Substitutions in a minibinder against a DUF7079 domain-containing protein

The target was a DUF7079 domain-containing protein from Gammaproteobacteria, possibly just one domain of it: MQAGREEVWLALADLWLDIELDEPWLRSIAAVLRNSGLGRAELEPIFHYEVAPLVWLNHWSTAGVWSAFDRDWLLEGCRRNQLRGGWHRLVCRLLRRPMTYGCRAEWRQVLALLDEEPR

The starting design was a 71-residue minibinder: GPTRAEVLERLVADPELRRVRERDDPDFASPEGFRRALAAAIEYLLEEQGIPSPEAAYELIRRFFRFIASQ

The predicted pose of the binder on its target:
């Protein structure tokens, strides 16, 4: 299970960067997700409970915005979130809209690209 | 400045956040469940996101939901 999940975390985190994500970039994210072998039912919880709660303030930050996340920080934070229980899930459900509003359109596009499988 | 408990009380009373209770989520259906979720969110912002004070956490939560509600 851990194999490939770090690549998924890195790819998903791109959705919260303060930069424009063009179609080729969204396609590259979808390719990483496809290569993970995970379906939508497995990817949605990773998106909502593991990645979003780590990085979402980049869309709301008053302290500045990032065009790149530190790799080790991102991976350690997502791993920590992966291990959290119901308290964490409660927070993510309460804050779901603020956490994901800034990349909702891009996430939908990535999922649509993923749903074009198989080639 | 205000304590975590004072911030929680202000958020529980906030009209914009009361609309979150109307979502189809059993953890938010009751006033007690909603209060518990807000308390968890305050802790998360302070402990995991590095927000420096309960007042700052209050302002961020209100800012987020006011913006979302305006959409």
């Amino acid at each position: 299970m851990q194999a490939g999940r770090e690549e998924v975390w890195l790819a998903l985190a791109d959705l919260w960067l303060d930069i424009e994500l063009d179609e080729p970039w969204l396609r590259s994210i979808a390719a990483v997700l496809r290569n993970s072998g995970l379906g939508r039912a497995e990817l949605e919880p990773i998106f909502h409970y593991e990645v979003a709660p780590l990085v979402w303030l980049n869309h709301w930050s008053t302290a500045g915005v990032w065009s790149a996340f530190d790799r080790d920080w991102l991976l350690e934070g997502c791993r920590r979130n992966q291990l959290r229980g119901g308290w964490h899930r409660l927070v993510c459900r309460l804050l779901r809209r603020p956490m994901t509003y800034g990349c909702r359109a891009e996430w939908r596009q990535v999922l649509a690209l993923l749903d074009e499988e198989p080639r | 400045g205000p304590t975590r408990a004072e911030v929680l009380e202000r958020l529980v009373a906030d009209p914009e956040l009361r609309r979150v209770r109307e979502r189809d989520d059993p953890d938010f259906a009751s006033p007690e469940g909603f209060r518990r979720a807000l308390a968890a969110a305050i802790e998360y912002l302070l402990e995991e996101q590095g927000i420096p004070s309960p007042e700052a956490a209050y302002e961020l939560i209100r800012r987020f939901f006011r913006f979302i509600a305006s959409q």

Every structure and outcome below reflects a computed view of the interface, and none was measured at the bench.

The binder sat on a largely helical, hydrophobic face of the target. Its helix 3 ran past target W87, L90 and L94, setting Y44 among target P53, W56, V91, L95 and M99. Helix 4 laid F64, F67 and I68 over the patch around target W60, P98 and Y101. In the binder loop before helix 3, D25 and D27 formed salt bridges with target R93.

Each design was built on and compared with the best one so far, the baseline. All substitutions were in the binder.

1. D25F and F64I replaced the loop aspartate paired with target R93 and a helix 4 phenylalanine lying against target W56, L57, W60 and P98. Together they weakened predicted binding and were dropped. F25 met target L94 but gave up the salt bridge, while the smaller I64 no longer reached target L57. Binder Y44 also lost its hydrogen bond to target W56. Either substitution could have been responsible.

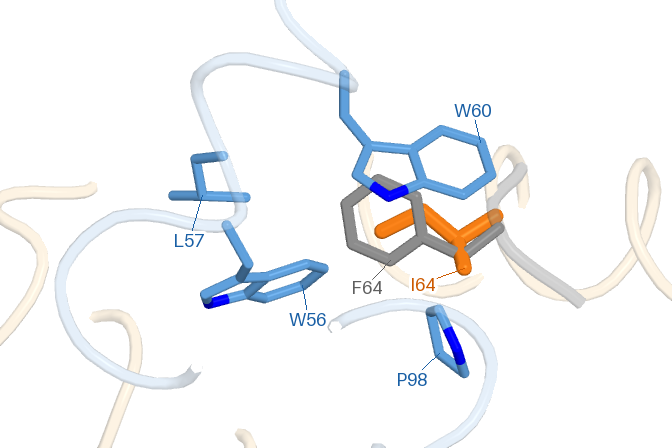
F64I beside target W56, L57, W60 and P98, with the old side chain gray, the new one orange and target residues blue. Throughout, dashed lines are the polar contacts of just the one model drawn; the discussion ignores those that don't recur across predictions.

2. Q49M changed a helix 3 glutamine that hydrogen-bonded to the backbone of target P53 and leaned on target L57. With it in place, the binder appeared to match the baseline in predicted binding, and Q49 stayed. Methionine kept the L57 contact without the hydrogen bond, so a similarly long, greasier side chain may have made up for the missing polar interaction.

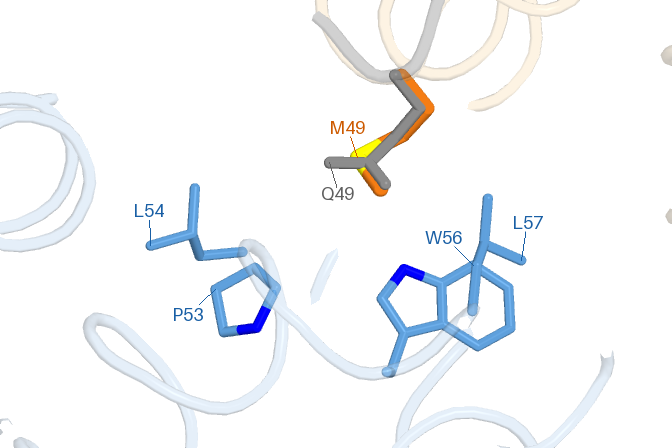
Q49M with target P53, L54, W56 and L57.

3. L60M altered a helix 4 leucine that had no consistent contact with the target. The binder bearing it was predicted to outperform the baseline, and M60 was carried forward. Methionine rested against target L57. Its longer, unbranched side chain probably spanned a gap that leucine could not, covering more hydrophobic surface.

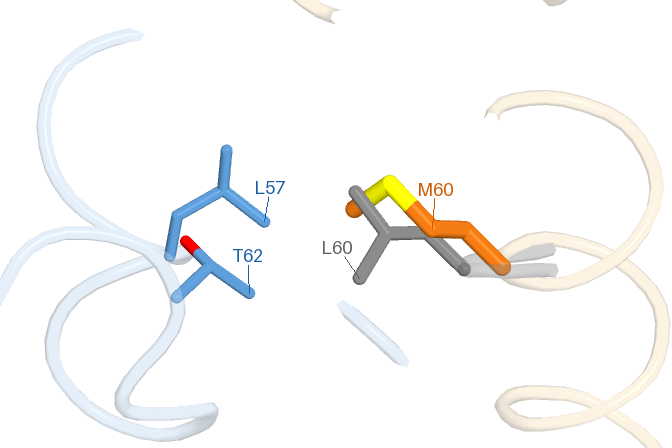
L60M near target L57 and T62.

4. R21Y put an aromatic ring on helix 2, where arginine had made no lasting target contact. The variant was predicted to bind worse and was set aside. Y21 lay against target L94 and hydrogen-bonded to its backbone, and binder A41 reached target L95. However, binder F34 and L38 both came off L94, so in this setting the ring may have displaced more useful packing than it supplied.

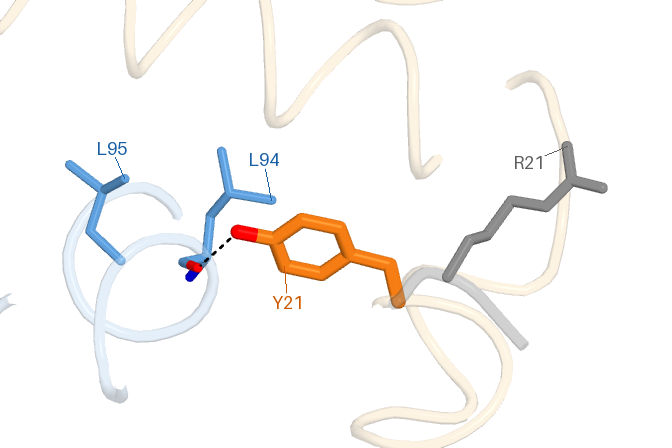
R21Y next to target L94 and L95.

5. L45F and E48I changed two helix 3 residues, a leucine that only grazed target W56 and a glutamate salt-bridged to target R84. For this pair, predicted binding got better, and both joined the baseline. F45 settled against target W56 and L95, while I48 stayed against R84 without a charge, plausibly using arginine's hydrocarbon stem. Binder F64 and F67 picked up contacts, though F34 and L38 left target L94. Better hydrophobic packing was a likely cause, but neither substitution was tested alone.

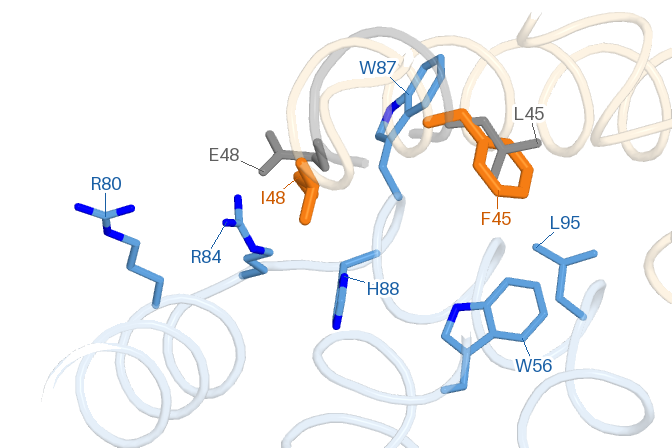
E48I and L45F among target W56, R80, R84, W87, H88 and L95.

6. F67W enlarged the helix 4 ring that lay against target W60, R97, P98 and Y101. This form was predicted to grip the target about as tightly as the baseline, so F67 remained. Tryptophan touched the same residues, suggesting that the patch had room for a larger aromatic but little more to offer it.

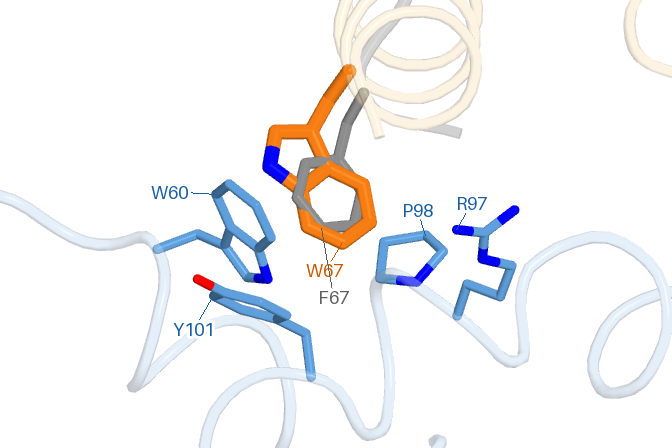
F67W against target W60, R97, P98 and Y101.

7. R36Y, F45Y and F67R came together. On helix 3, R36 had brushed target L90 and F45 had contacted target W56 and L95, while F67 had covered the patch around target W60 and Y101. The substitutions greatly weakened predicted binding and were discarded. The binder could not be placed reliably, leaving no new contacts to interpret. A buried hydroxyl at 45 or a positive charge near target R97 might have been costly, but both are conjecture.

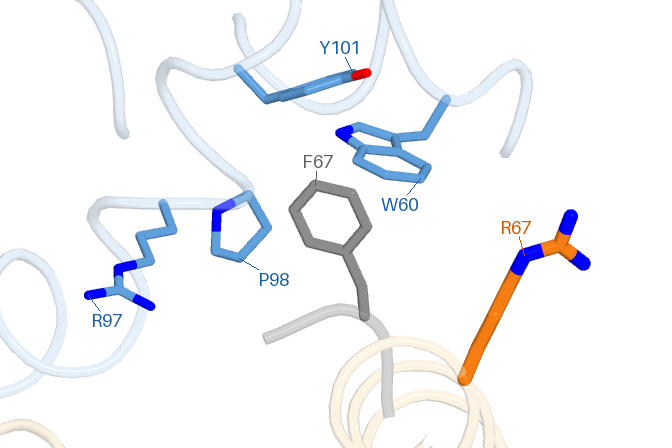
F67R laid onto the earlier design's pose, with target W60, R97, P98 and Y101.

8. Q49N shortened the amide side chain that reached target L57 and the backbone of target P53. With asparagine there, the modelled binder appeared to underperform the baseline, and Q49 was kept. N49 still touched L57 but lost the hydrogen bond. Methionine had lost that bond at no evident cost, so the trouble was probably a side chain too short and polar to compensate through packing.

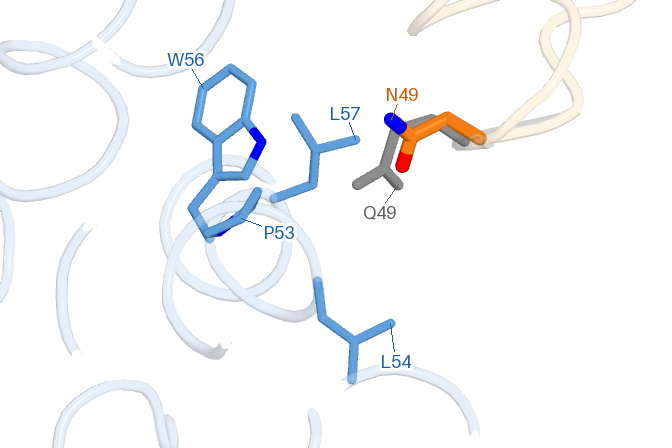
Q49N with target P53, L54, W56 and L57.

9. F28W, I48V and F67M changed a loop ring lying on target L90, R93 and L94, the isoleucine beside target R84, and the ring at the W60 patch of the target. This design fell far below the baseline in predicted binding and was dropped. W28 and V48 kept the same partners, M67 lost target R97, and binder A37 came off L94. Losing the flat aromatic face at 67 may have mattered, although the three effects could not be separated.

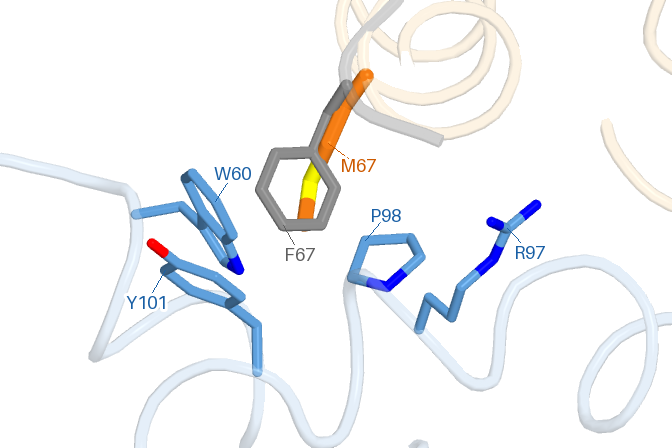
F67M beside target W60, R97, P98 and Y101.

10. F28E and Q71S replaced that same loop ring and the terminal glutamine, which had only skimmed target R97, Y101 and R104. The variant was predicted to bind about equally well, and neither was adopted. E28 formed a salt bridge with target R93 as binder D25 and D27 lost theirs, which looked like an exchange of partners with no net gain. S71 stayed marginal, and binder R21 moved against target L94.

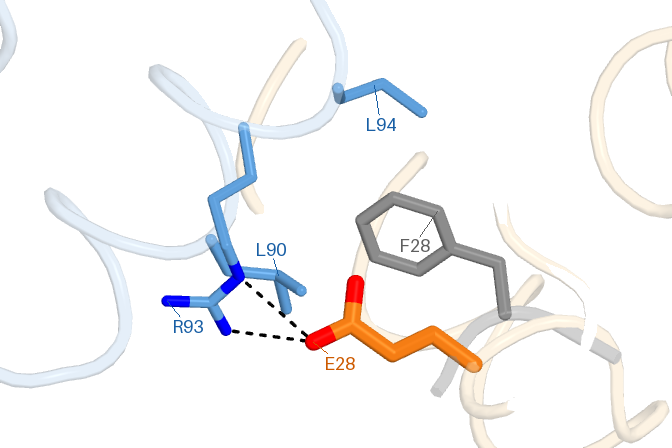
F28E near target L90, R93 and L94.

11. A37L and Y44Q both fell on helix 3. A37 had touched target L90 and L94, while Y44 had contacted target V91 and M99 and hydrogen-bonded to target W56 and the P53 backbone. Here predicted binding got worse, and the baseline stood. L37 added target V91 to its contacts. Q44 preserved both hydrogen bonds but lost the ring's hydrophobic contacts, suggesting that the polar interactions alone could not replace tyrosine.

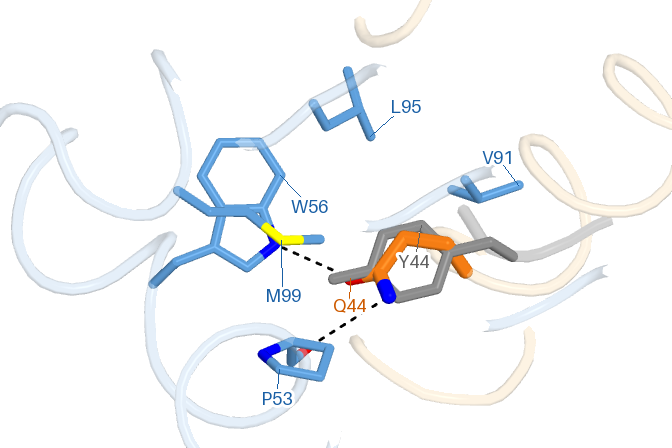
Y44Q, made alongside A37L, among target P53, W56, V91, L95 and M99.

12. Y44Q was then made alone, removing the same ring and hydroxyl while leaving A37 in place. This form was predicted to grip the target far less tightly and was rejected. Q44 made only glancing contact with target P53, V91 and M99, and neither hydrogen bond survived. That marked Y44 as a likely anchor and suggested that L37 had cushioned its loss in the previous design, perhaps by covering V91.

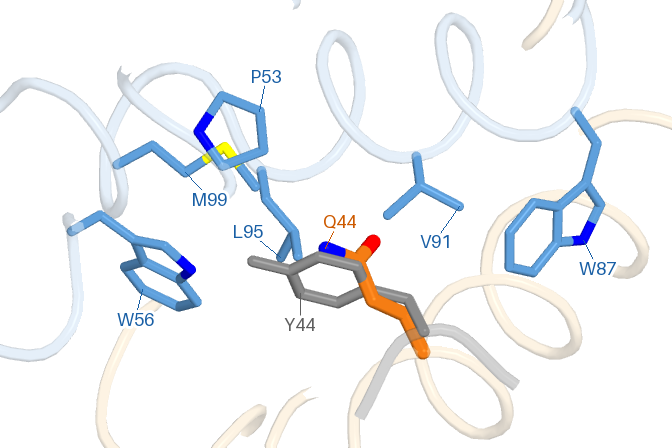
Y44Q among target P53, W56, W87, V91, L95 and M99.

13. A40I, F45M and I48W changed the helix 3 face, where A40 had met target W87, F45 target W56 and L95, and I48 target R84. The set sharply weakened predicted binding and was not kept. I40 added target V91 and W48 stayed on R84, but M45 scarcely reached W56, and binder F67 lost target R97 and P98. Extra bulk at 40 or 48 may have shifted how the binder sat.

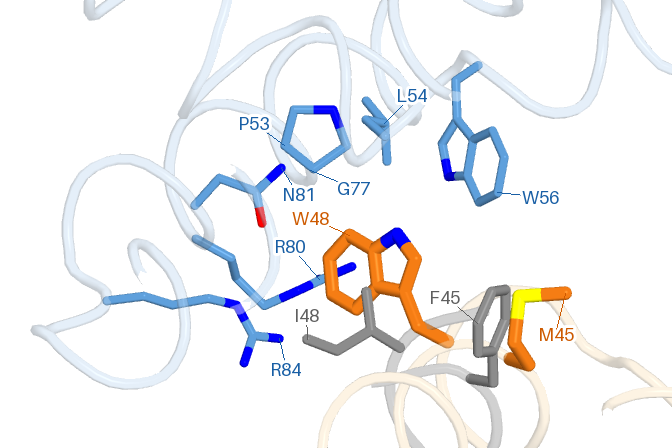
I48W and F45M with target P53, L54, W56, R80, N81 and R84.

14. A41L enlarged a helix 3 alanine that was just within reach of target V91 and L94. With leucine in place, the binder appeared level with the baseline in predicted binding, so the baseline was unchanged. L41 nestled against target V91, L94 and L95, and binder Y44 gained L95. Binder A37 lost L94 and F28 lost target R93, which may have cancelled the benefit.

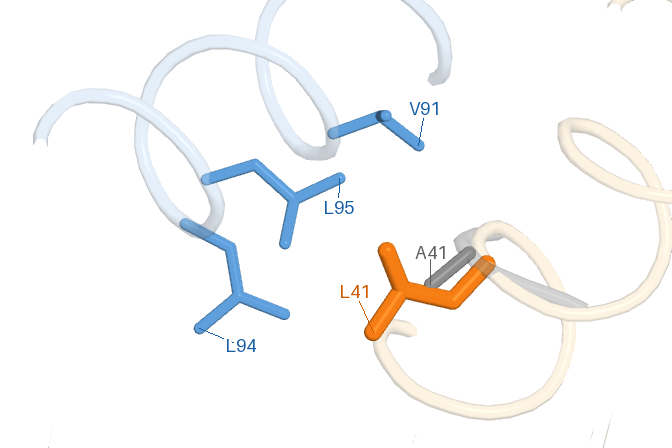
A41L facing target V91, L94 and L95.

15. F28L and F45L trimmed the loop ring on target L90, R93 and L94, and reverted the helix 3 ring on target W56 and L95. The binder bearing both was predicted to perform like the baseline, which kept its phenylalanines. L28 lost L90 and L45 hardly met W56, but binder F34 and L38 returned to L94. Such repacking may have compensated, and F45 did not seem indispensable.

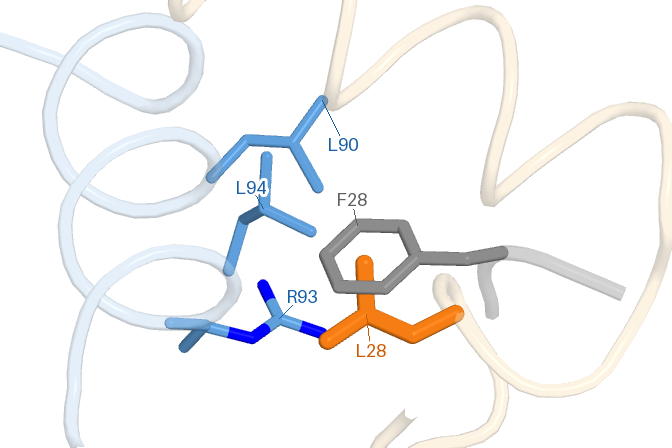
F28L beside target L90, R93 and L94.

16. F65Y added a hydroxyl to a helix 4 ring that rested on target L94. The variant was expected to bind worse, and F65 stayed. Y65 hydrogen-bonded to the L94 backbone and contacted target P98, while binder F67 lost target R97 and P98. F67 had lost those in the previous design without an overall penalty, so the contacts did not fully explain the result. Burying the hydroxyl may have cost more than its bond repaid.

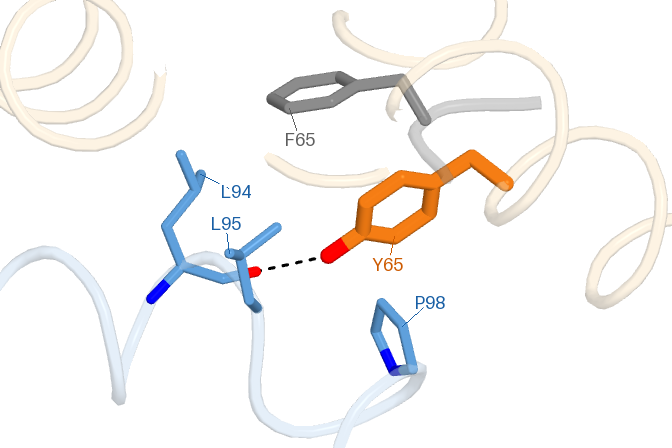
F65Y with target L94, L95 and P98.

17. R36K and R63K exchanged two peripheral arginines, one on helix 3 grazing target L90 and one on helix 4 grazing target W60 and T62. With these, predicted binding stayed about where it was, and neither was retained. K36 lay against L90 and K63 against W60. Both preserved a positive charge on a long, flexible chain, probably explaining why little changed.

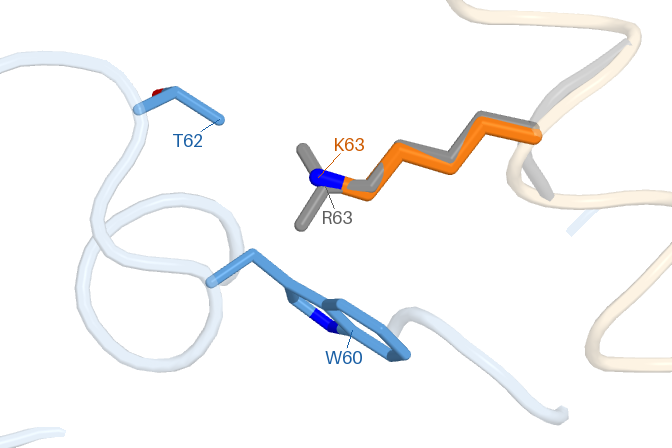
R63K near target W60 and T62.

18. R21Y, D24N and A41L combined two helix 2 positions that lacked stable target contacts with the alanine bordering target V91 and L94. This form was predicted to grip the target more tightly and became the baseline. Y21 met L94, N24 hydrogen-bonded to target R97, and L41 contacted target V91 and L95. Meanwhile, binder D27 lost its salt bridge and F28 left target R93 and L94. R21Y alone had hurt and A41L alone had been neutral, so the gain presumably came from D24N or from the substitutions working together.

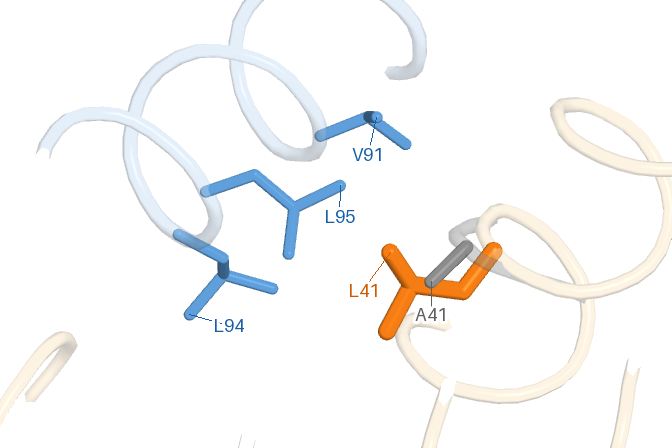
A41L, made alongside R21Y and D24N, with target V91, L94 and L95.

Design 18 was the best overall, carrying R21Y, D24N, A41L, L45F, E48I and L60M. Its interface was modelled with confidence, and its predicted binding was far better than that of the starting design.

Its sequence was: GPTRAEVLERLVADPELRRVYERNDPDFASPEGFRRALAALIEYFLEIQGIPSPEAAYEMIRRFFRFIASQ

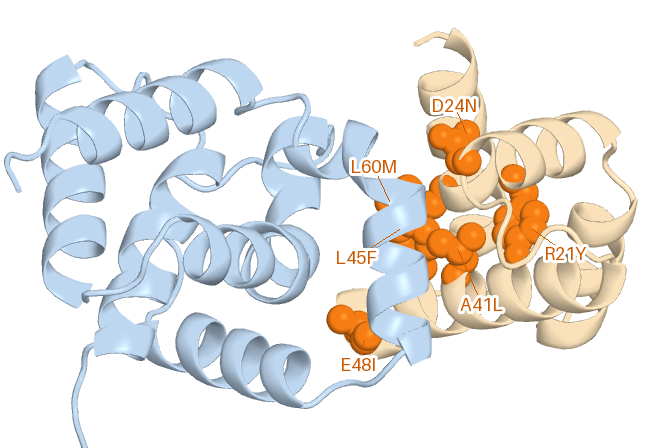
The whole final complex, with the target pale blue, the binder pale orange and side chains that differ from the start as orange spheres.

Overall, the predictions favored broad hydrophobic coverage by binder helices 3 and 4. The clearest requirement was Y44, whose ring met target V91, L95 and M99 while it hydrogen-bonded to target W56 and the P53 backbone. Methionine at binder 60, reaching target L57, was the only gain traced to a single substitution. Position 49 suited a long side chain, glutamine or methionine. Position 67 accepted phenylalanine or tryptophan over target W60, R97, P98 and Y101, with binder F64 covering the adjoining surface. F45 with I48, and Y21 with N24 and L41, were favored as sets. The binder's edges were more forgiving, tolerating changes at 28 and 71 and lysine at 36 and 63.

The predictions argued against glutamine at binder 44, asparagine at 49, tyrosine at 65 and tyrosine at 21 on its own. They also disfavored D25F with F64I, and the combinations that removed the aromatic ring at 67 or added bulk at 40 and 48. A new contact often came at the expense of an existing one, so a substitution was best judged by what happened across the whole interface.